A loop glutamine, set between acidic residues and near a hydrophobic strand surface, marked the site on bacterial small ribosomal subunit protein uS17 where an antibody Fv was modelled. All structures and outcomes were computed rather than measured, with binding changes reflecting how a structure predictor rated each variant's interface.

Target sequence: MRKTKQGVVVSNKMEKTVVVLVERKFPHPFYGKIVSAKTKFKAHDEKNECQIGDVVEISETRPISRDKRWRITKIMGKTVIKKQHLPKTTKKEESGDSATK

Starting Fv: VH: QVQLVQSGAEVKKPGSSVKVSCKASGGDFKNQDMHWVRQAPGQGLEYLGYINPRNGKANYNEKFKGRVTITADKSTSTAYMELSSLRSEDTAVYYCARVQRGYLGPDEDYWGQGTMVTVSS VL: DVVMTQSPLSLPVTLGQPASISCRSSQSLQDSMGLTYLYWFQQRPGQSPRRLIYKVSNRDSGVPDRFSGSGSGTDFTLKISRVEAEDVGVYYCMQARRRGLTFGQGTKLEIK

Structure prediction before any mutation:
């Protein structure tokens, strides 16, 4: 079973690579109150689809590079955006990326 | 400073097309969506769509599908919005905008100065 | 589609008095990380829209502290504690929870 995490994209300046900030909450080991920790992960974004502020799911994968062991598996809310902005009116969806699709 | 500078006002006849340009300076053109919004005289803001300049994929408001085309040229840091089959109802000020969505640090939004498009016979 | 509904649509206010504008979204604007993508814009007569508030309650640089935003989930409020003459214009809420933006109808604030 591959591990998955959810986070927010905080950087997309590299080609096909985004930085995802993942927050984890846990009881403080001494005081017991809830605290949080934030960790940045590099994730592969093959289609350069992610933008800063996107909430994404990343999945553990075979290392793509030295520090990139994750890939984007889902952009949260993209279906609503796609449905809202991906009507059949754009003919073959590939209007900006590949005219043949 | 980041600026969005749009092309000048246009007067068009019904049935024609208009193409408005939006040049970005001082920022990361390809790393943010470019949005297009219009405002008819005395009316509210109406969304047209956006483009992801990095991959060239655009998404459109369903109301305008088939009539609007949004493109981007990374080499000139310029986005374009073309609206075809113009009607008098398309008379409006057309804006390009960047709406930064970020988890860390302050967001920054930028709007172009607007381009008046008048459709009249 | 995320529908944004503002009220009131017209808001005459006496100088120096408070003003309050409501915005309701058809879906939660909060993500699973707790970030809420609700923005307020001011459009003065003859000008482009200007952002006032980002992410519900954060004032943009140069925005006077008499402007404040609040709310959560689907219900949001912009307040002006003491209206000044320069505050005349139209105010819009906007969501960016999705990459496609949607706006409220606008609230025209006037001095009476």
């Amino acid at each position: 079973m591959r591990k998955t995490k959810q986070g927010v994209v905080v950087s997309n300046k590299m080609e096909k690579t985004v930085v995802v900030l993942v927050e984890r909450k846990f009881p403080h080991p001494f005081y017991g109150k809830i605290v949080s920790a934030k960790t940045k992960f590099k994730a592969h974004d093959e289609k350069n689809e992610c933008q800063i502020g996107d909430v994404v799911e990343i999945s553990e994968t075979r290392p793509i590079s030295r520090d990139k062991r994750w890939r984007i598996t889902k952009i949260m809310g993209k279906t609503v955006i796609k449905k809202q902005h991906l009507p059949k009116t754009t003919k073959k969806e590939e209007s900006g990326d590949s005219a043949t699709k | 400073q980041v600026q969005l500078v749009q092309s000048g006002a246009e007067v068009k006849k019904p049935g024609s097309s208009v193409k408005v340009s939006c040049k970005a300076s001082g920022g990361d053109f390809k790393n943010q969506d470019m949005h297009w919004v219009r405002q008819a005289p005395g009316q509210g803001l109406e969304y047209l769509g956006y483009i992801n300049p990095r991959n060239g994929k655009a998404n459109y408001n369903e109301k305008f599908k088939g009539r609007v085309t949004i493109t981007a040229d990374k080499s000139t840091s310029t986005a374009y919005m073309e609206l075809s089959s113009l009607r008098s109802e398309d008379t409006a000020v057309y804006y390009c905008a960047r709406v930064q969505r970020g988890y860390l640090g302050p967001d920054e939004d930028y709007w172009g100065q607007g381009t008046m498009v008048t459709v009249s016979s | 589609d995320v529908v944004m509904t503002q009220s009131p649509l017209s808001l005459p206010v006496t100088l120096g008095q408070p003003a309050s504008i409501s915005c309701r979204s058809s879906q939660s604007l909060q993500d699973s990380m707790g970030l809420t993508y609700l923005y307020w814009f001011q459009q003065r007569p003859g000008q482009s829209p200007r952002r006032l508030i980002y992410k519900v309650s954060n004032r943009d640089s140069g925005v006077p502290d008499r402007f404040s935003g609040s709310g959560s989930g689907t219900d949001f409020t912009l307040k002006i504690s003491r209206v000044e003459a320069e505050d005349v214009g139209v105010y819009y809420c906007m969501q960016a929870r999705r990459r496609g933006l949607t706006f409220g109808q606008g609230t025209k604030l006037e001095i009476k």

Numbering is sequential along each chain and follows no antibody scheme. The glutamine, target Gln51, initially touched heavy Gln32, Asp33 and Asn52 and light Arg99. Target Asp54 formed salt bridges with heavy Arg101 and light Arg99, while heavy Tyr103 lay against the strands. Each variant was built on the template, the best design up to that point.

Heavy N52Y + light Y37W was strongly disfavored by the calculation. Heavy Asn52 had hydrogen-bonded to target Gln51 and the Asn48 backbone, and light Tyr37 to the backbone of target Gly53. Larger rings may not have fitted these polar contacts, but the variant could not be placed reliably.

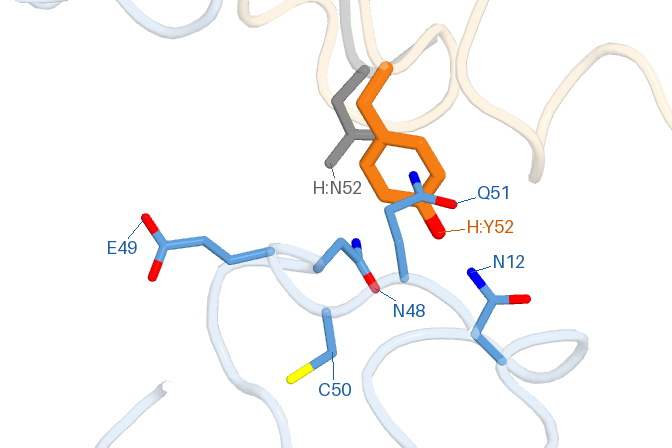
Heavy N52Y overlaid on the template pose near target Asn48 and Gln51, with the old side chain gray, the new one orange and target residues blue. Each close-up shows one of several predicted models, with close polar atoms joined by dashes; some don't hold up in repeat predictions, and the text doesn't count them.

Heavy R54E + N55H came out far behind in the prediction. In CDR-H2, heavy Arg54 had paired with target Glu15 and bonded to the Asn12 and Lys13 backbone, while heavy Asn55 bonded to the backbone of target Lys47 and Asn48. No dependable pose emerged, though an acid facing target Glu15 was a plausible liability.

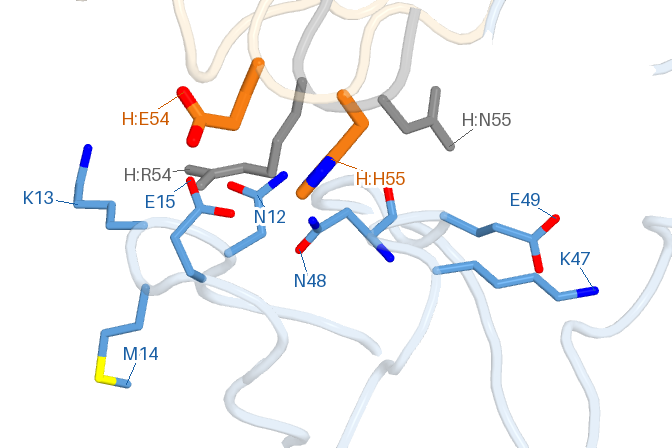
Heavy R54E + N55H overlaid on the template pose near target Glu15, Lys47 and Asn48.

Heavy N52Q + light R99Y also fell far behind, leaving the binding geometry uncertain. Light Arg99 had bonded to the backbone of target Glu49 besides pairing with Asp54. Tyrosine cannot supply that charge, and the longer glutamine may have misaligned the hydrogen bonds made by heavy Asn52.

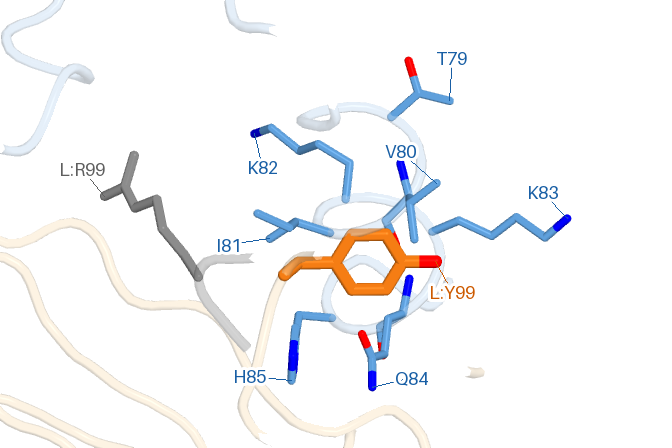
Light R99Y overlaid on the template pose, with target Thr79 through His85.

Heavy D28R + N31H ran about level with the template, which was retained. Heavy position 28 made no stable contact with either charge. Heavy His31 kept the backbone hydrogen bond to target Asn12 and added further bonding there and packing against Asn12 and Lys13. The pose shifted, however, and heavy Arg54 lost its bond to target Asn12, possibly offsetting the gain.

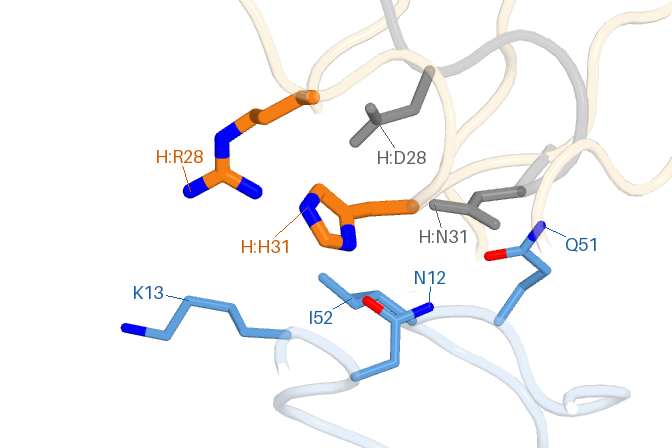
Heavy D28R + N31H with target Asn12, Lys13, Gln51 and Ile52.

The calculation disfavored heavy D28I + light T102V. Heavy Asp28 had lacked a consistent partner, and light Thr102 had only grazed target Gln84. The variant gave no reliable pose, and the contacts did not explain the loss.

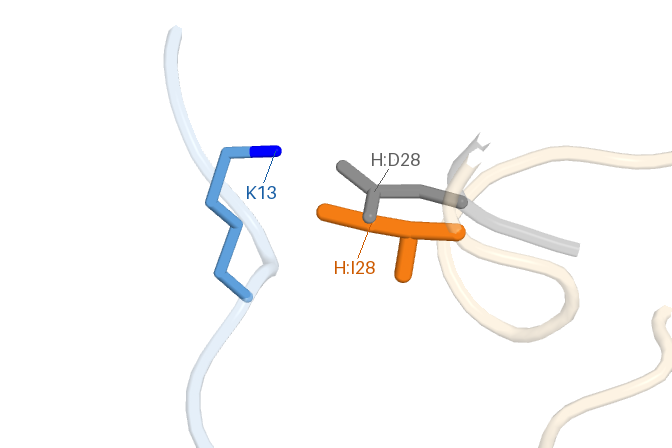
Heavy D28I overlaid on the template pose near target Lys13.

Heavy R54W + Y103V trailed by a wide margin in the prediction. Tryptophan removed the charge facing target Glu15, while valine shortened the CDR-H3 side chain that had covered target Val8, Leu21 and Lys38. Either could have been costly, and the new contacts remained unresolved.

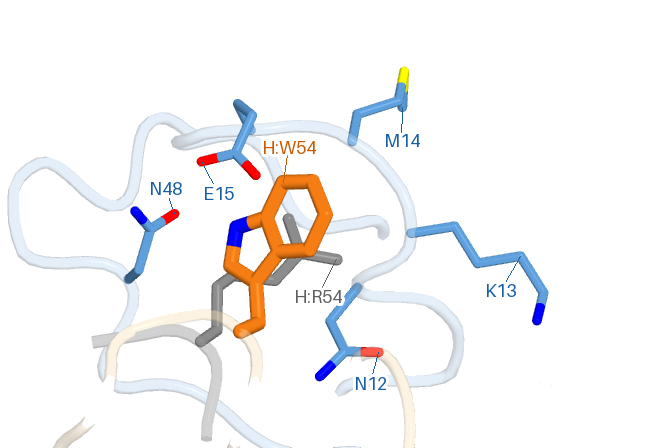
Heavy R54W overlaid on the template pose near target Asn12, Glu15 and Asn48.

Heavy N31F + light R99K was heavily disfavored and could not be positioned with confidence. Heavy Asn31 had bonded to target Asn12 through its backbone, which phenylalanine could in principle also do. Lysine preserved the charge of light Arg99 but may have lacked the reach and branched donor group to engage both target Glu49 and Asp54. Neither substitution was tested alone.

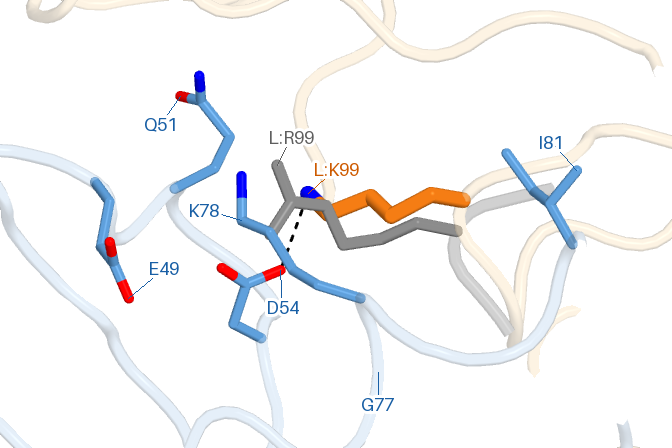
Light R99K with target Glu49, Gln51 and Asp54.

Heavy R101L + light G100L finished far behind the template in the prediction. In CDR-H3, heavy Arg101 had formed a salt bridge with target Asp54 and lain against Gly53, with a hydrogen bond between their backbones. Light Gly100 had made only faint contact with target Ile81. Losing the charge pair or crowding CDR-L3 with leucine could have been responsible, but the modelled pose was too uncertain to tell.

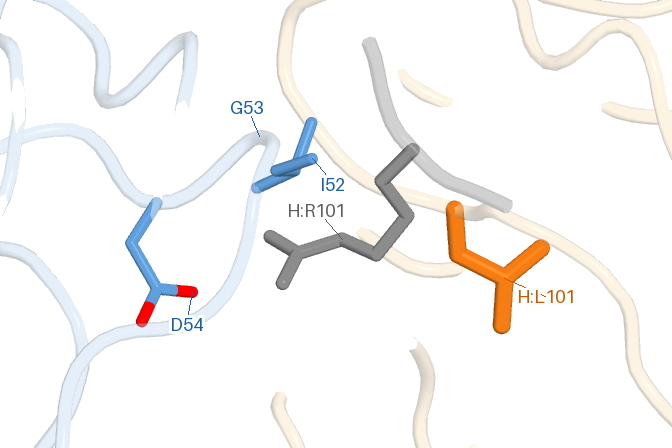
Heavy R101L overlaid on the template pose near target Ile52, Gly53 and Asp54.

Heavy R54K came out ahead in the prediction and became the template. Lysine kept the bond to the target Asn12 backbone and the packing against Asn48, exchanged the Lys13 backbone for that of Met14, and rested against Glu15 without the former salt bridge. As the pose shifted, heavy Asp33 lost a hydrogen bond to target Gln51, and heavy Lys57 moved away from the like-charged target Lys47. A compact cationic donor may have suited this loop's carbonyls better.

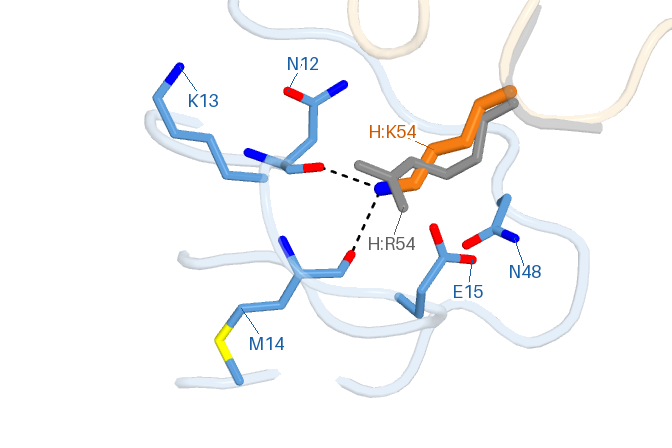
Heavy R54K with target Asn12, Lys13, Met14, Glu15 and Asn48.

Heavy R101Y + light M33L was disfavored by the calculation. Heavy Tyr101 only brushed target Ile52 and Gly53, giving up arginine's salt bridge to Asp54. Light Leu33 met target Val55, whereas methionine had lain against Val8 and Glu23. In the altered pose heavy Tyr103 also left target Val10, so both lost charge pairing and poorer packing may have contributed.

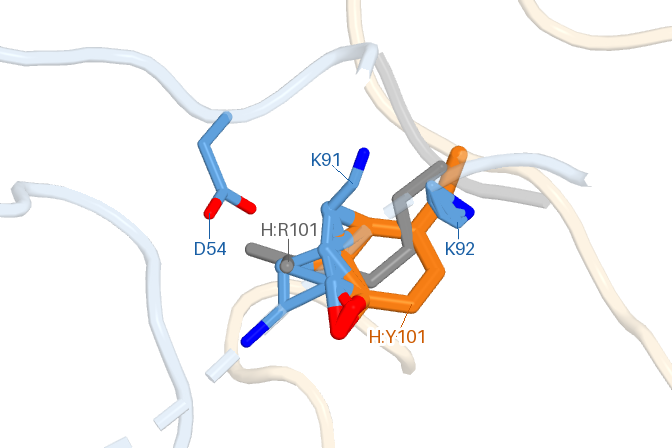
Heavy R101Y, with the earlier binder overlaid on the new pose, and target Asp54, Lys91 and Lys92.

Heavy D33L + light R98S was favored, and both substitutions were carried forward. Heavy Leu33 still packed against target Gln51, though without aspartate's backbone hydrogen bond. Light Ser98 bonded to and packed against target Thr79, where arginine had touched Gly77, and light Arg99 slipped off target Gln51. Removing an acid near an acidic target loop may have helped, but the two effects were not separated.

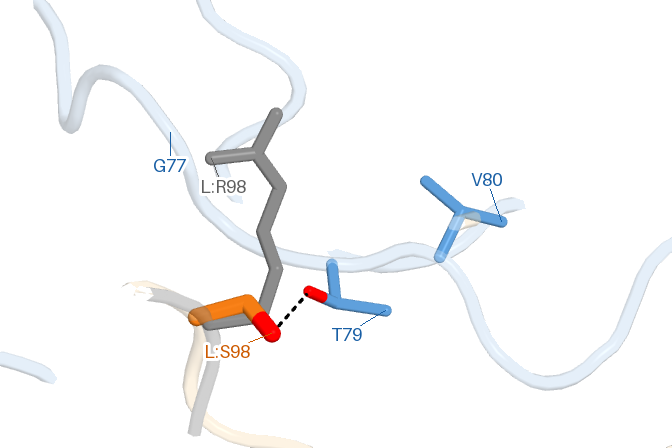
Light R98S with target Gly77, Thr79 and Val80.

Heavy N59Y + light D31M moved ahead in the prediction and replaced the template. Heavy Tyr59 merely skimmed target Gly96, whereas asparagine had leaned on Ile81. Light Met31 kept aspartate's contact with target Val55 and extended to Met76, plausibly a better match for that nonpolar patch. With the accompanying shift, light Leu35 reached target Val8 and light Tyr37 bonded to and packed against target Gly53, although light Ser98 lost its bond to target Thr79.

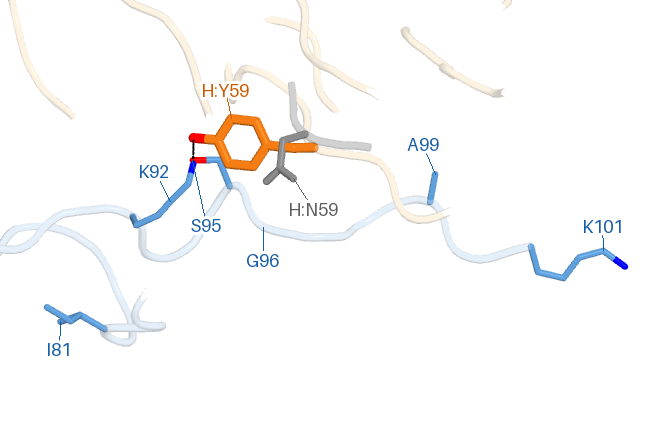
Heavy N59Y with target Ile81, Gly96 and Ala99.

Heavy N31G + Y103E came out behind. Heavy Gly31 preserved the backbone bond to target Asn12 but lost the packing there. Heavy Glu103 still touched target Val8 and Val10 but no longer Leu21, and heavy Leu33 gained a backbone bond to target Gln51. A carboxylate probably suited the hydrophobic strands less well than a ring, though glycine may have shared the cost.

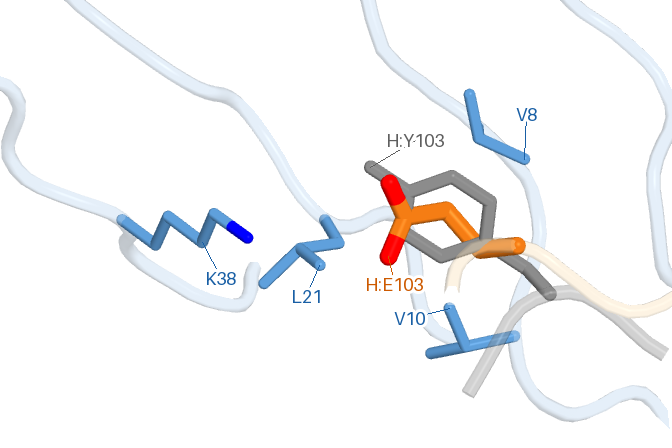
Heavy Y103E with target Val8, Val10, Leu21 and Lys38.

Heavy D28T left the prediction essentially unchanged and was not adopted. Aspartate had made only glancing contact with target Lys13, and threonine found no lasting partner, consistent with a peripheral position.

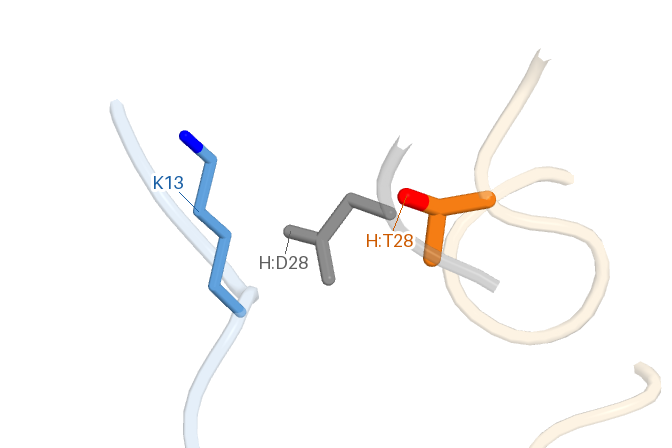
Heavy D28T with target Lys13.

The reversion heavy Y59N was neither favored nor disfavored, so tyrosine stayed. A marginal contact with target Gly96 gave way to equally faint ones with Thr79, Val80 and Ile81. This suggested that light D31M had supplied the gain in the earlier pair.

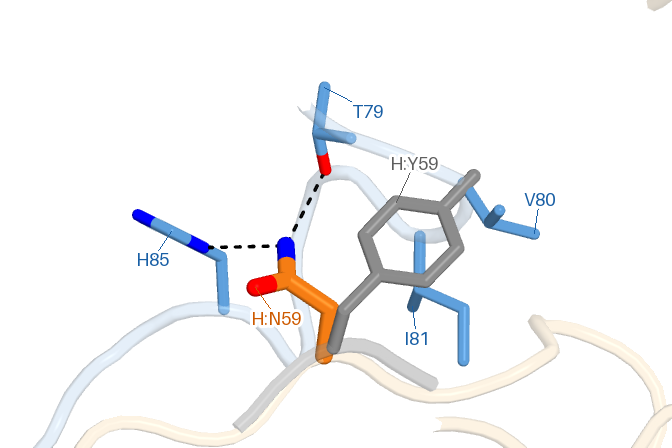
Heavy Y59N, with the earlier binder overlaid on the new pose, and target Thr79, Val80 and Ile81.

The best design carried heavy D33L + R54K + N59Y and light D31M + R98S. It came out far ahead of the start in the prediction, with a moderately confident modelled interface.

Final Fv: VH: QVQLVQSGAEVKKPGSSVKVSCKASGGDFKNQLMHWVRQAPGQGLEYLGYINPKNGKAYYNEKFKGRVTITADKSTSTAYMELSSLRSEDTAVYYCARVQRGYLGPDEDYWGQGTMVTVSS VL: DVVMTQSPLSLPVTLGQPASISCRSSQSLQMSMGLTYLYWFQQRPGQSPRRLIYKVSNRDSGVPDRFSGSGSGTDFTLKISRVEAEDVGVYYCMQARSRGLTFGQGTKLEIK

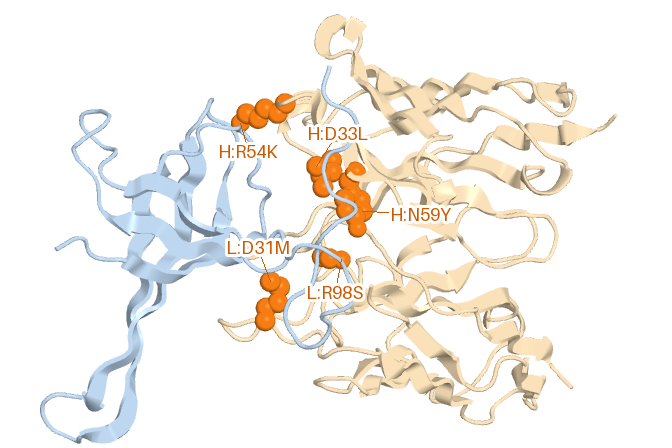
The final complex, with the target pale blue, the binder pale orange and side chains that differ from the start as orange spheres.

Overall, the predictions favored polar recognition of the target's loops and nonpolar coverage of its strands. In CDR-H2, this meant lysine at heavy 54 for the backbone of target Asn12 and Met14, with small amides retained at heavy 52 and 55 beside target Asn48. Arginines at heavy 101 and light 99 paired with target Asp54, and heavy Leu33 lay against target Gln51. On the strands, the preferred design had an aromatic ring at heavy 103 over target Val8, Val10 and Leu21, methionine at light 31 against target Val55, and light Tyr37 bonding to target Gly53. Heavy 28 and 59 offered little. Although the evidence came from paired substitutions, the predictions argued against replacing either arginine, enlarging heavy 52, putting an acid or bulky ring at heavy 54, or making heavy 103 small or acidic.